# Side-chain swaps in a minibinder for streptococcal EIIB

The surface covered by this binder was a stretch of β-sheet, with a loop at one edge and a helix at another, on the PTS transporter subunit EIIB from Streptococcus. It offered a hydrophobic patch bordered by polar and charged groups. Every structure and binding outcome described here came from computation, not from experiment.

Target sequence: MGKFEQEAKDLLQAIGGKENVTAVTHCATRMRFVLGDDKKANVKAIESIPAVKGTFTNAGQFQVIIGNDVPIFYNPQLFTPNLKTIQNPCLSL

Starting binder, 92 residues: SRLRRVIAELERRYGLGGFMADIVDEVEELRRAGDPRAIRELVENLLKFGRDYERRKGPEVSRDVREHAEALAEYLSSDPAAADAIRAALNN

Predicted starting complex, target first:
């Protein structure tokens, strides 16, 4: 079981489930989501997750601050139902 | 430097040092791309993050995030377009 497996599942549910995730990537400290319906993101629930340091909306993305452990937190099989999830500049490195 | 000290304090107080250093890297990417509007928007959203997080992190967090933006503008003072974009966000 991954270090953040339950917290990542809790995050997925709080952002409206896998079906609400149009794209996902991460940068050095943040998960970056493009959501189908931004209103489905339950910010209070997201901020209650112990690994989450906050939320941050910028550049058309709903972003969740995890910190330097974000690569361990990121689980493409959990968050990404298809191959269109890699279009973030951080991943182009 | 002032920016490094401010980031270290944000880590010590709030656990946000990694995030705040990551913001510096993103501003540098936008500066190199010549996109001061995107710099301004990023800093405006950062300042909003600071205000929104007073409830969770205590009343000083907005001031401390603002100080990070000020230190970043100072750090980038050799590039007036980038520094002015940050200062415009601070003066909003």
């Amino acid at each position: 079981m991954g270090k953040f497996e339950q917290e990542a599942k809790d995050l997925l549910q709080a952002i409206g489930g896998k079906e609400n995730v149009t794209a996902v990537t991460h940068c050095a400290t943040r998960m970056r989501f493009v959501l189908g319906d931004d209103k489905k993101a339950n910010v209070k629930a997201i901020e209650s997750i112990p690994a989450v340091k906050g939320t941050f909306t910028n550049a058309g993305q709903f972003q969740v601050i995890i910190g330097n452990d974000v690569p361990i937190f990121y689980n493409p099989q959990l968050f990404t139902p298809n191959l269109k999830t890699i279009q973030n500049p951080c991943l182009s490195l | 430097s002032r920016l490094r000290r401010v980031i270290a304090e944000l880590e010590r107080r709030y656990g946000l040092g990694g995030f705040m250093a990551d913001i510096v890297d993103e501003v540098e990417e936008l500066r190199r791309a010549g996109d001061p509007r995107a710099i301004r928007e990023l800093v405006e959203n950062l300042l909003k993050f600071g205000r929104d997080y007073e409830r969770r992190k205590g009343p000083e967090v907005s001031r401390d995030v603002r100080e990070h933006a000020e230190a970043l503008a100072e750090y980038l003072s050799s590039d007036p377009a980038a520094a002015d974009a940050i200062r415009a966000a601070l003066n909003n």

The binder met this surface mainly through helices 2 and 3. Each round tested one or more swaps on the working design, meaning the best design so far.

## Round 1: R56Y

With R56Y swapped in, predicted binding ended up about the same as for the starting design. On helix 3, Arg56 had rested against target Glu47 and hydrogen-bonded to the backbone of target Val52. Tyrosine stayed against Glu47 and bonded to it instead, while binder Leu46 gained contact with target Phe56. The trade was apparently even, and arginine stayed.

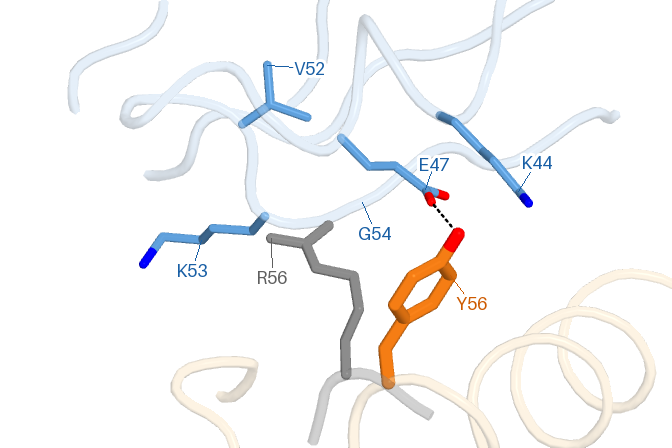
R56Y near target Glu47 and Val52, with the old side chain in gray, the new one in orange and target residues in blue. Each close-up shows one of several predicted models, with close polar atoms joined by dashes; the text follows the consensus of the predictions, so the two can differ.

## Round 2: L16Y/F19W/F49N/Y53T

For L16Y/F19W/F49N/Y53T, the prediction was far looser binding. Binder Phe19 and Phe49 had covered the hydrophobic patch, target Phe56 and Ile65. Binder Tyr53 had bonded to target Glu47 and Thr55, and Leu16 had grazed target Lys53. The variant could not be placed reliably on the target, and this round alone could not assign blame to any one swap.

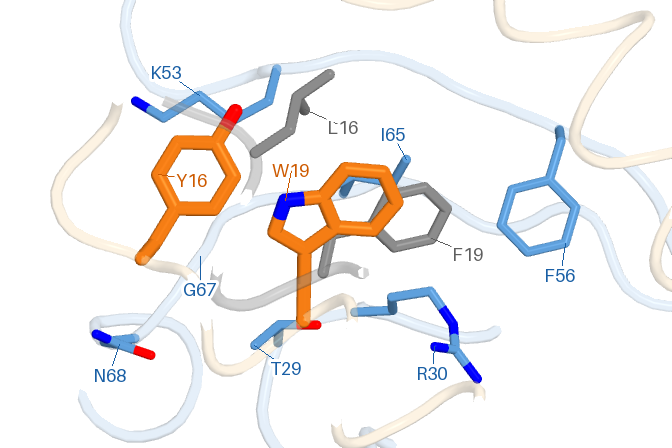
F19W and L16Y with target Arg30, Lys53, Phe56 and Ile65.

## Round 3: N45T

The N45T variant was predicted to bind far worse. On helix 3, Asn45 had lain against target Phe56 and hydrogen-bonded to target Asn58 and the Thr57 backbone. Threonine is shorter and lacks the amide, so it probably could not span those partners, although no dependable model of the complex emerged to show this.

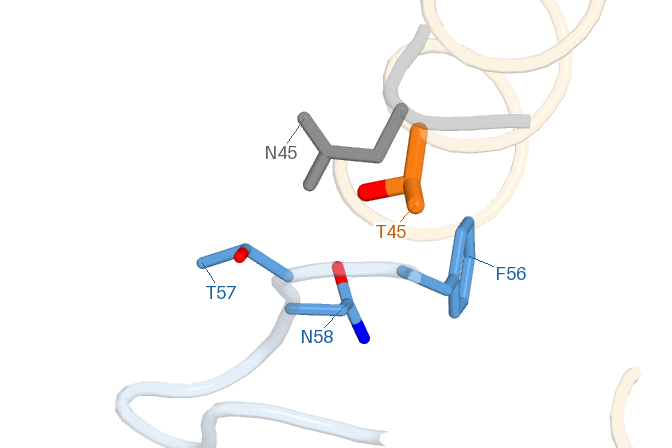
N45T laid onto the earlier design's pose, beside target Phe56, Thr57 and Asn58.

## Round 4: D22Y

Swapping in D22Y gave a far weaker predicted binder. From helix 2, Asp22 had hydrogen-bonded to the side chain and backbone of target Thr29 and formed a salt bridge with target Arg30. Tyrosine removed the charge and added bulk, either of which might explain why the binder's placement became uncertain.

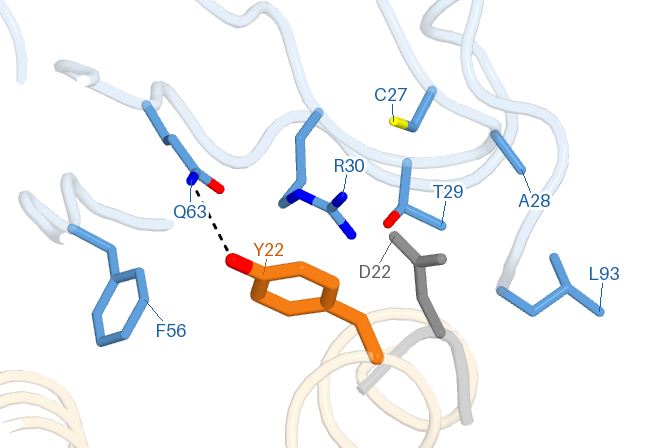
D22Y with target Cys27, Ala28, Thr29 and Arg30.

## Round 5: F49N

As for F49N alone, modelled binding was far looser, with no trustworthy bound arrangement. The Phe49 ring on helix 3 had covered target Phe56 and Ile65, and a small polar amide was presumably poor company for those greasy side chains. This swap could have sufficed for the loss in round 2, though that did not clear the others.

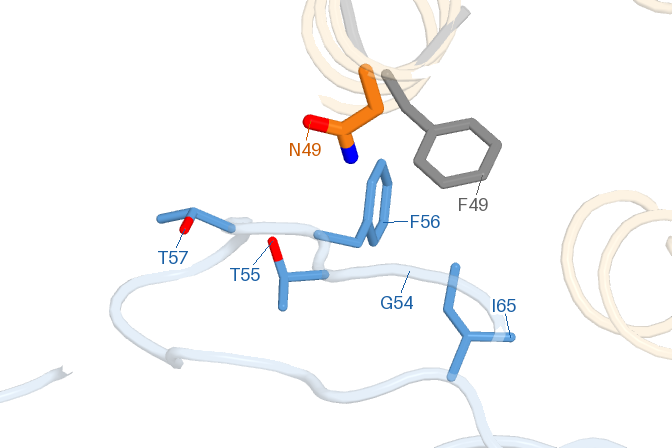
F49N superimposed on the earlier design's pose, near target Phe56 and Ile65.

## Round 6: I23V

The I23V variant was expected to bind about as well as the working design. Ile23 on helix 2 had touched target Phe56, whereas the smaller valine only brushed target Arg30. The lost contact seemed dispensable, perhaps because other binder residues surrounded Phe56. The starting sequence remained the working design.

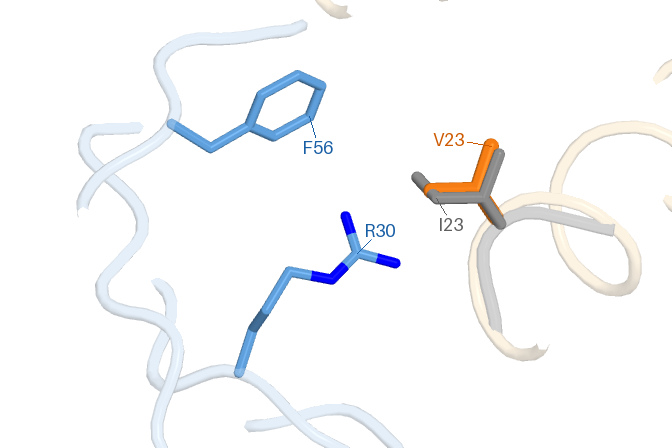
I23V with target Arg30 and Phe56.

## Round 7: D22E

With D22E swapped in, the design ended up a stronger predicted binder. Glutamate kept aspartate's salt bridge to target Arg30 and its hydrogen bonds to Thr29. It also lay against target Cys27 and Ala28 and bonded to the Ala28 backbone. Its extra methylene probably let the same charge settle further into the loop, where backbone NH groups make good partners for a carboxylate. Binder Tyr53 also gained a bond to the backbone of target Lys53. D22E was carried forward.

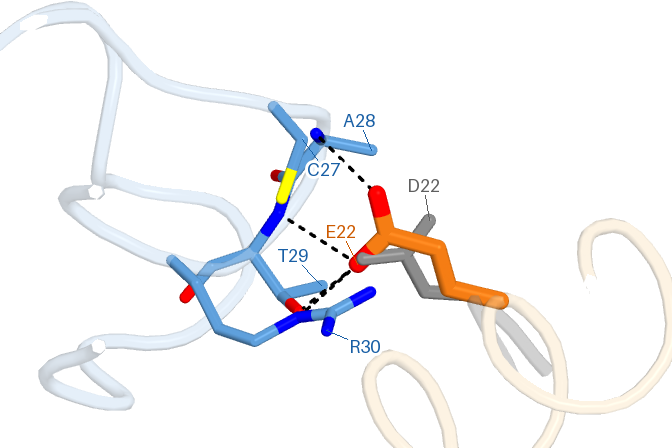
D22E beside target Cys27, Ala28, Thr29 and Arg30.

## Round 8: E26H

For E26H, the computed result was far looser binding. Glu26 on helix 2 had formed salt bridges with target Arg30 and Arg32. Histidine lost these and leaned on target Leu93 instead. Being mostly neutral, it was likely a poor substitute for an acid facing arginines.

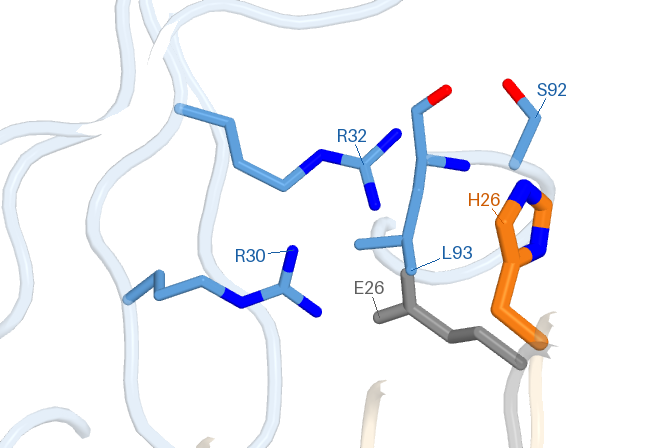
E26H with target Arg30, Arg32 and Leu93.

## Round 9: L46Y

The L46Y variant bound far worse in the prediction. Leu46 on helix 3 had only skimmed target Phe56. Tyrosine made fuller contact with it, and binder Glu22 gained contact with target Thr29, so the contacts did not explain the loss. A large ring with a polar tip may have been hard to accommodate here.

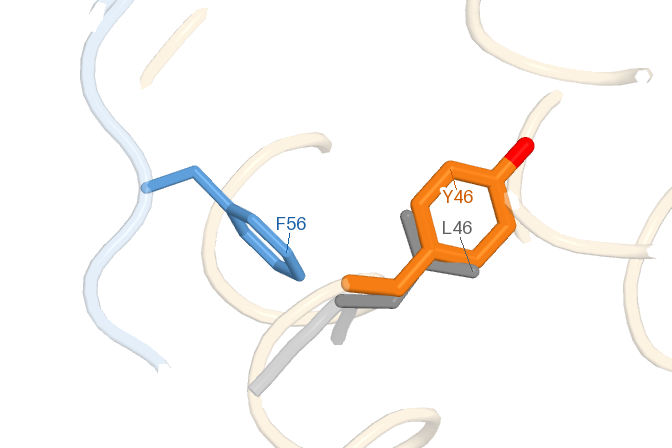
L46Y beside target Phe56.

## Round 10: G18F/E22D/A38Q/L42M

Swapping in G18F/E22D/A38Q/L42M left a far weaker predicted binder. On helix 2, Phe18 reached target Asn68, but Asp22 gave up the contact with target Cys27 and the bonds to the loop backbone. On helix 3, Met42 only grazed target Phe56, where leucine had sat firmly, and position 38 made no lasting contact before or after. Undoing round 7 plausibly contributed, but the effects were not separated.

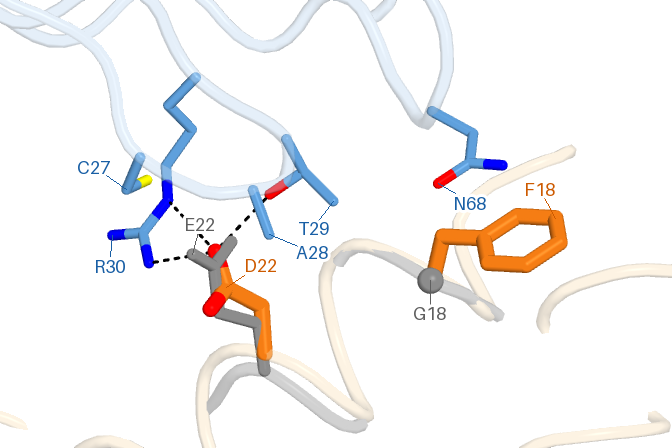
E22D and G18F with target Ala28, Thr29, Arg30 and Asn68.

## Round 11: F49W

The F49W variant was predicted to bind worse. In the working design's model, Phe49 rested on target Ile65. Tryptophan kept that contact, added target Phe56 and bonded to the backbone of target Thr55, none of which accounted for the decline. The penalty was milder than with asparagine, suggesting that this site preferred a hydrophobic ring of phenylalanine's size.

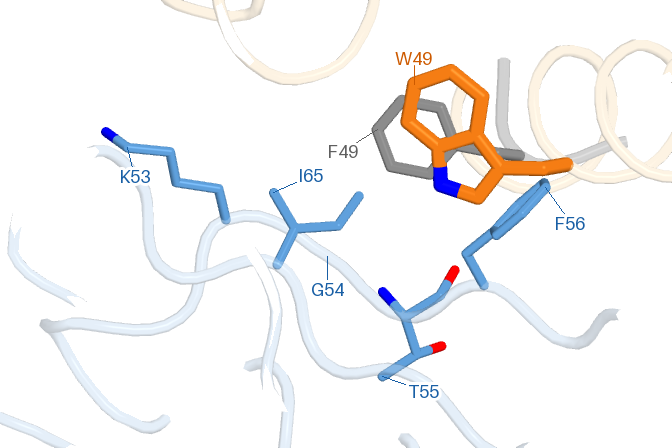
F49W with target Thr55, Phe56 and Ile65.

## Round 12: G18N

With G18N swapped in, computed binding stayed about level with the working design. Gly18 had made only glancing contact with target Thr29 and Asn68. Asparagine lay against Asn68 and hydrogen-bonded to it, and binder Arg56 gained a bond to the backbone of target Val52. Such bonds may do little more than replace bonds to water. Glycine stayed.

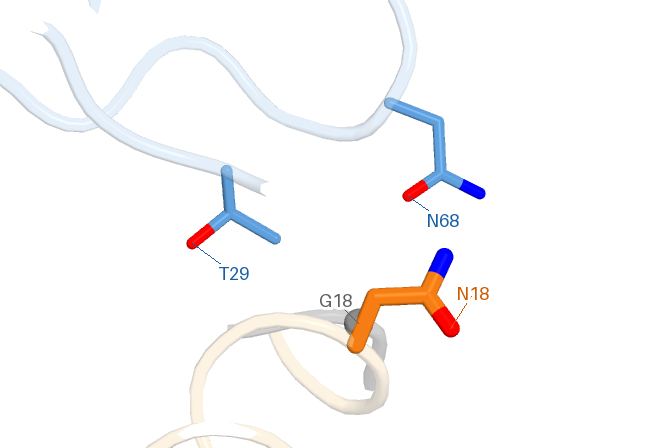
G18N near target Thr29 and Asn68.

## Round 13: F19Y

In the case of F19Y, predicted binding was far looser. Phe19 on helix 2 had nestled among target Arg30, Phe56 and Ile65, and the variant had no reliable position on the target. Tyrosine adds only a hydroxyl, which suggested a site with little room, or no bonding partner, for a polar group.

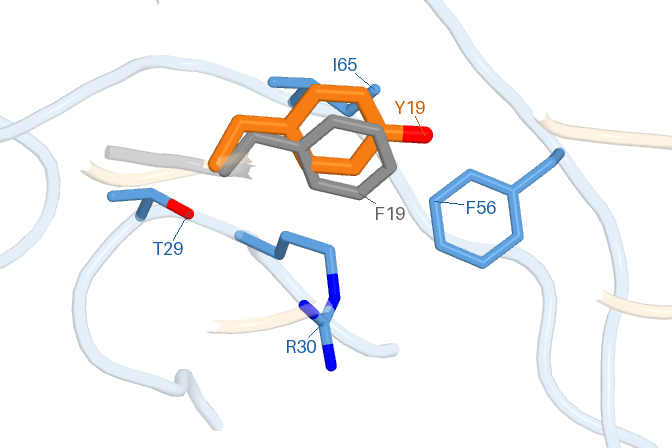
F19Y with target Arg30, Phe56 and Ile65.

## Round 14: L46I

The L46I variant was predicted to bind better. Isoleucine sat against target Phe56, which leucine had scarcely reached. Binder Glu22 gained contact with target Thr29, while binder Ile23 and Asn45 lost theirs with Phe56. Since tyrosine had also reached Phe56 in round 9, the benefit probably depended on doing so with a compact aliphatic side chain. L46I joined D22E in the working design.

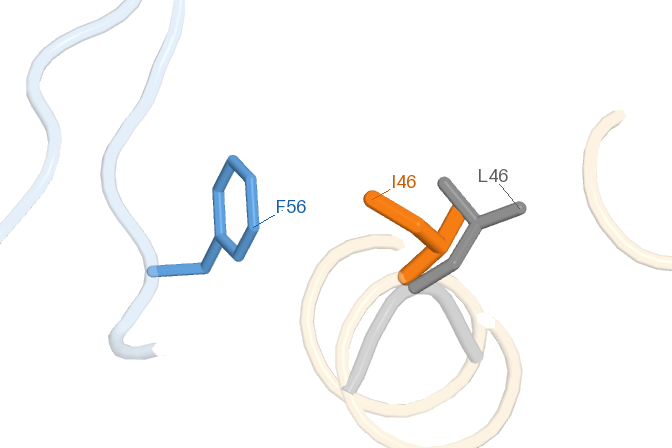
L46I beside target Phe56.

## Round 15: L16Y/A33R/I46L/K57Y

Swapping in L16Y/A33R/I46L/K57Y produced a stronger predicted binder. On helix 2, Tyr16 kept leucine's contact with target Lys53 and added a hydrogen bond to its backbone, while position 33 still had no consistent partner. On helix 3, Tyr57 newly brushed Lys53, and the restored Leu46 held on to target Phe56.

Elsewhere, binder Ile23 and Asn45 regained Phe56, and Tyr53 gained a bond to target Glu47. Asn45 lost its bond to the target Thr57 backbone, and binder Arg56 no longer pressed against Glu47. No swap was isolated, so the credit belonged to the set. All four were carried forward, undoing L46I.

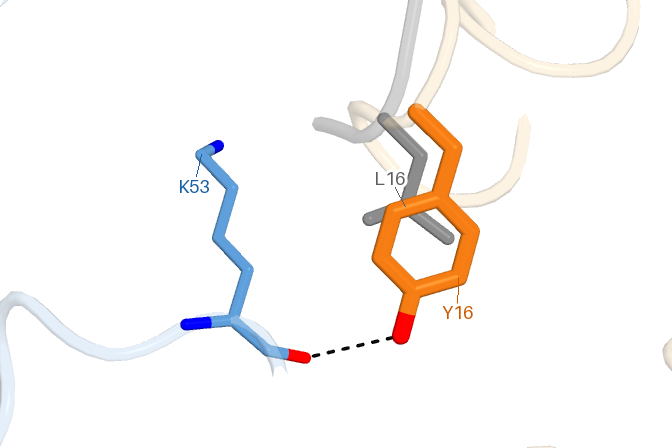
L16Y beside target Lys53.

## Round 16: F19Y

For F19Y on this new background, modelled binding was far looser. Tyr19 kept phenylalanine's contacts with target Arg30 and Ile65 but lost Phe56. Binder Leu46 also left Phe56, Leu42 left target Asn58, and binder Arg55 lost its salt bridge to target Glu47. In keeping with round 13, the hydroxyl seemed to disturb how the whole binder sat.

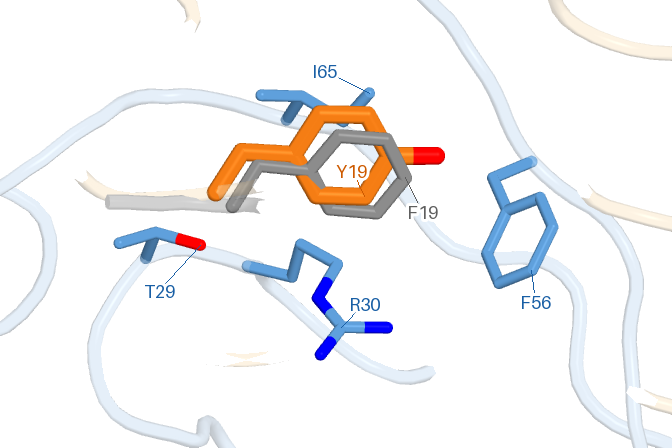
F19Y among target Thr29, Arg30, Phe56 and Ile65.

## Round 17: Y53N

The Y53N variant was expected to bind worse. Tyr53 on helix 3 had lain across target Glu47 and Gly54, bonding to Glu47 and the Thr55 backbone. Asparagine merely grazed target Lys53, and binder Leu46 lost target Phe56. Binder Asn45 and Arg56 gained bonds to the target backbone, but these apparently could not replace a ring covering the flat spot left by a glycine.

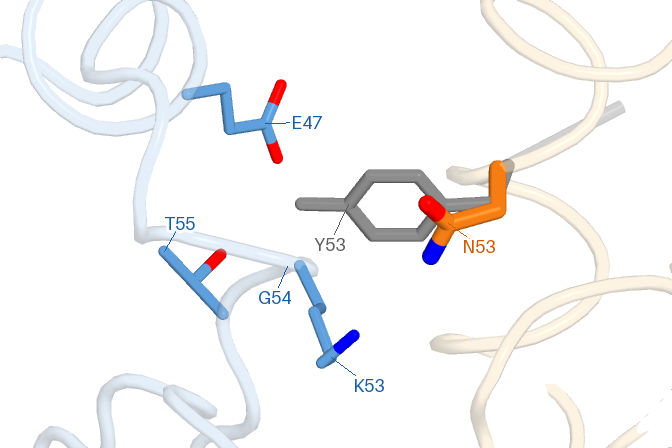
Y53N with target Glu47, Lys53, Gly54 and Thr55.

## Round 18: I23M

With I23M swapped in, the binder was predicted to bind much like the working design. Methionine touched target Phe56 as isoleucine had. Together with the valine result, this suggested that position 23 accepted hydrophobic side chains of several sizes. Isoleucine stayed.

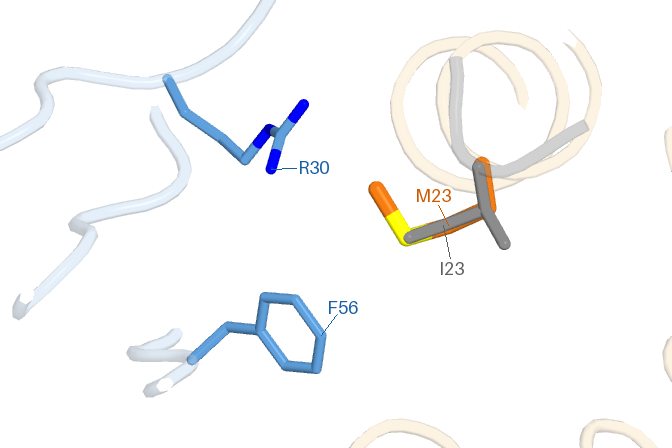
I23M near target Arg30 and Phe56.

## Round 19: E22K/L46I/F49D/R56K

As for E22K/L46I/F49D/R56K, predicted binding was far looser, and no credible complex emerged. In the earlier arrangement, Lys22 would have faced target Arg30 with a like charge, and Asp49 would have put an acid on target Phe56 and Ile65. These were likelier culprits than the conservative swaps of Leu46, which had touched Phe56, and Arg56, which had bonded to the target Glu47 backbone, but the round could not distinguish them.

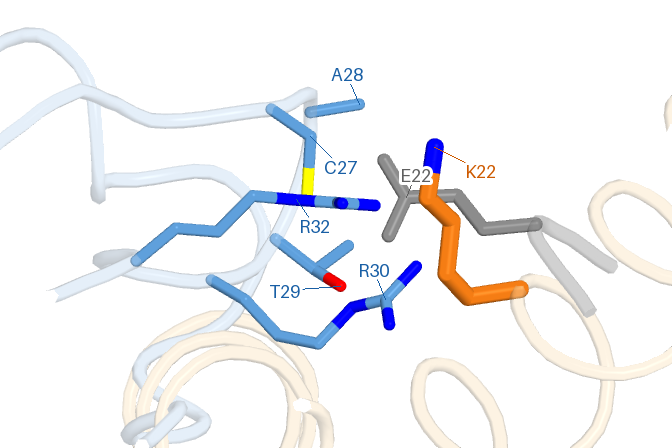
E22K laid onto the earlier design's pose, near target Thr29, Arg30 and Arg32.

## The resulting design

The best design overall came from round 15. It differed from the start by L16Y/D22E/A33R/K57Y and was predicted to bind far better, with a confidently modelled interface.

Final sequence: SRLRRVIAELERRYGYGGFMAEIVDEVEELRRRGDPRAIRELVENLLKFGRDYERRYGPEVSRDVREHAEALAEYLSSDPAAADAIRAALNN

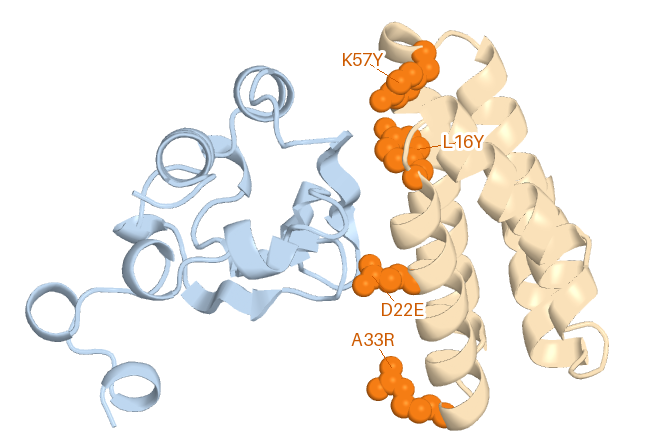
The whole final complex, with the target in pale blue, the binder in pale orange and side chains that differ from the start as orange spheres.

## What this target wants from a binder

The predictions favored phenylalanine at binder positions 19 and 49, covering target Phe56 and Ile65. Around that core, position 46 suited isoleucine or leucine, with isoleucine ahead in the only direct comparison, and position 23 tolerated valine, isoleucine or methionine.

On the basic side of the patch, the models favored acids: binder Glu22, long enough to engage both target Arg30 and the Ala28–Thr29 backbone, and binder Glu26, facing target Arg30 and Arg32. Along helix 3, they favored the amide of Asn45 beside target Asn58 and the ring of Tyr53 across target Glu47 and Gly54. Binder Tyr16 against target Lys53 had support only as part of a group.

The changes to avoid, by these predictions, were a hydroxyl on the ring at 19, loss of the acid at 22 or 26, shorter side chains at 45 or 53, tyrosine at 46, and either a small polar group or a larger ring at 49. Extra contacts alone were a poor guide, since several variants gained them with no rise in predicted affinity.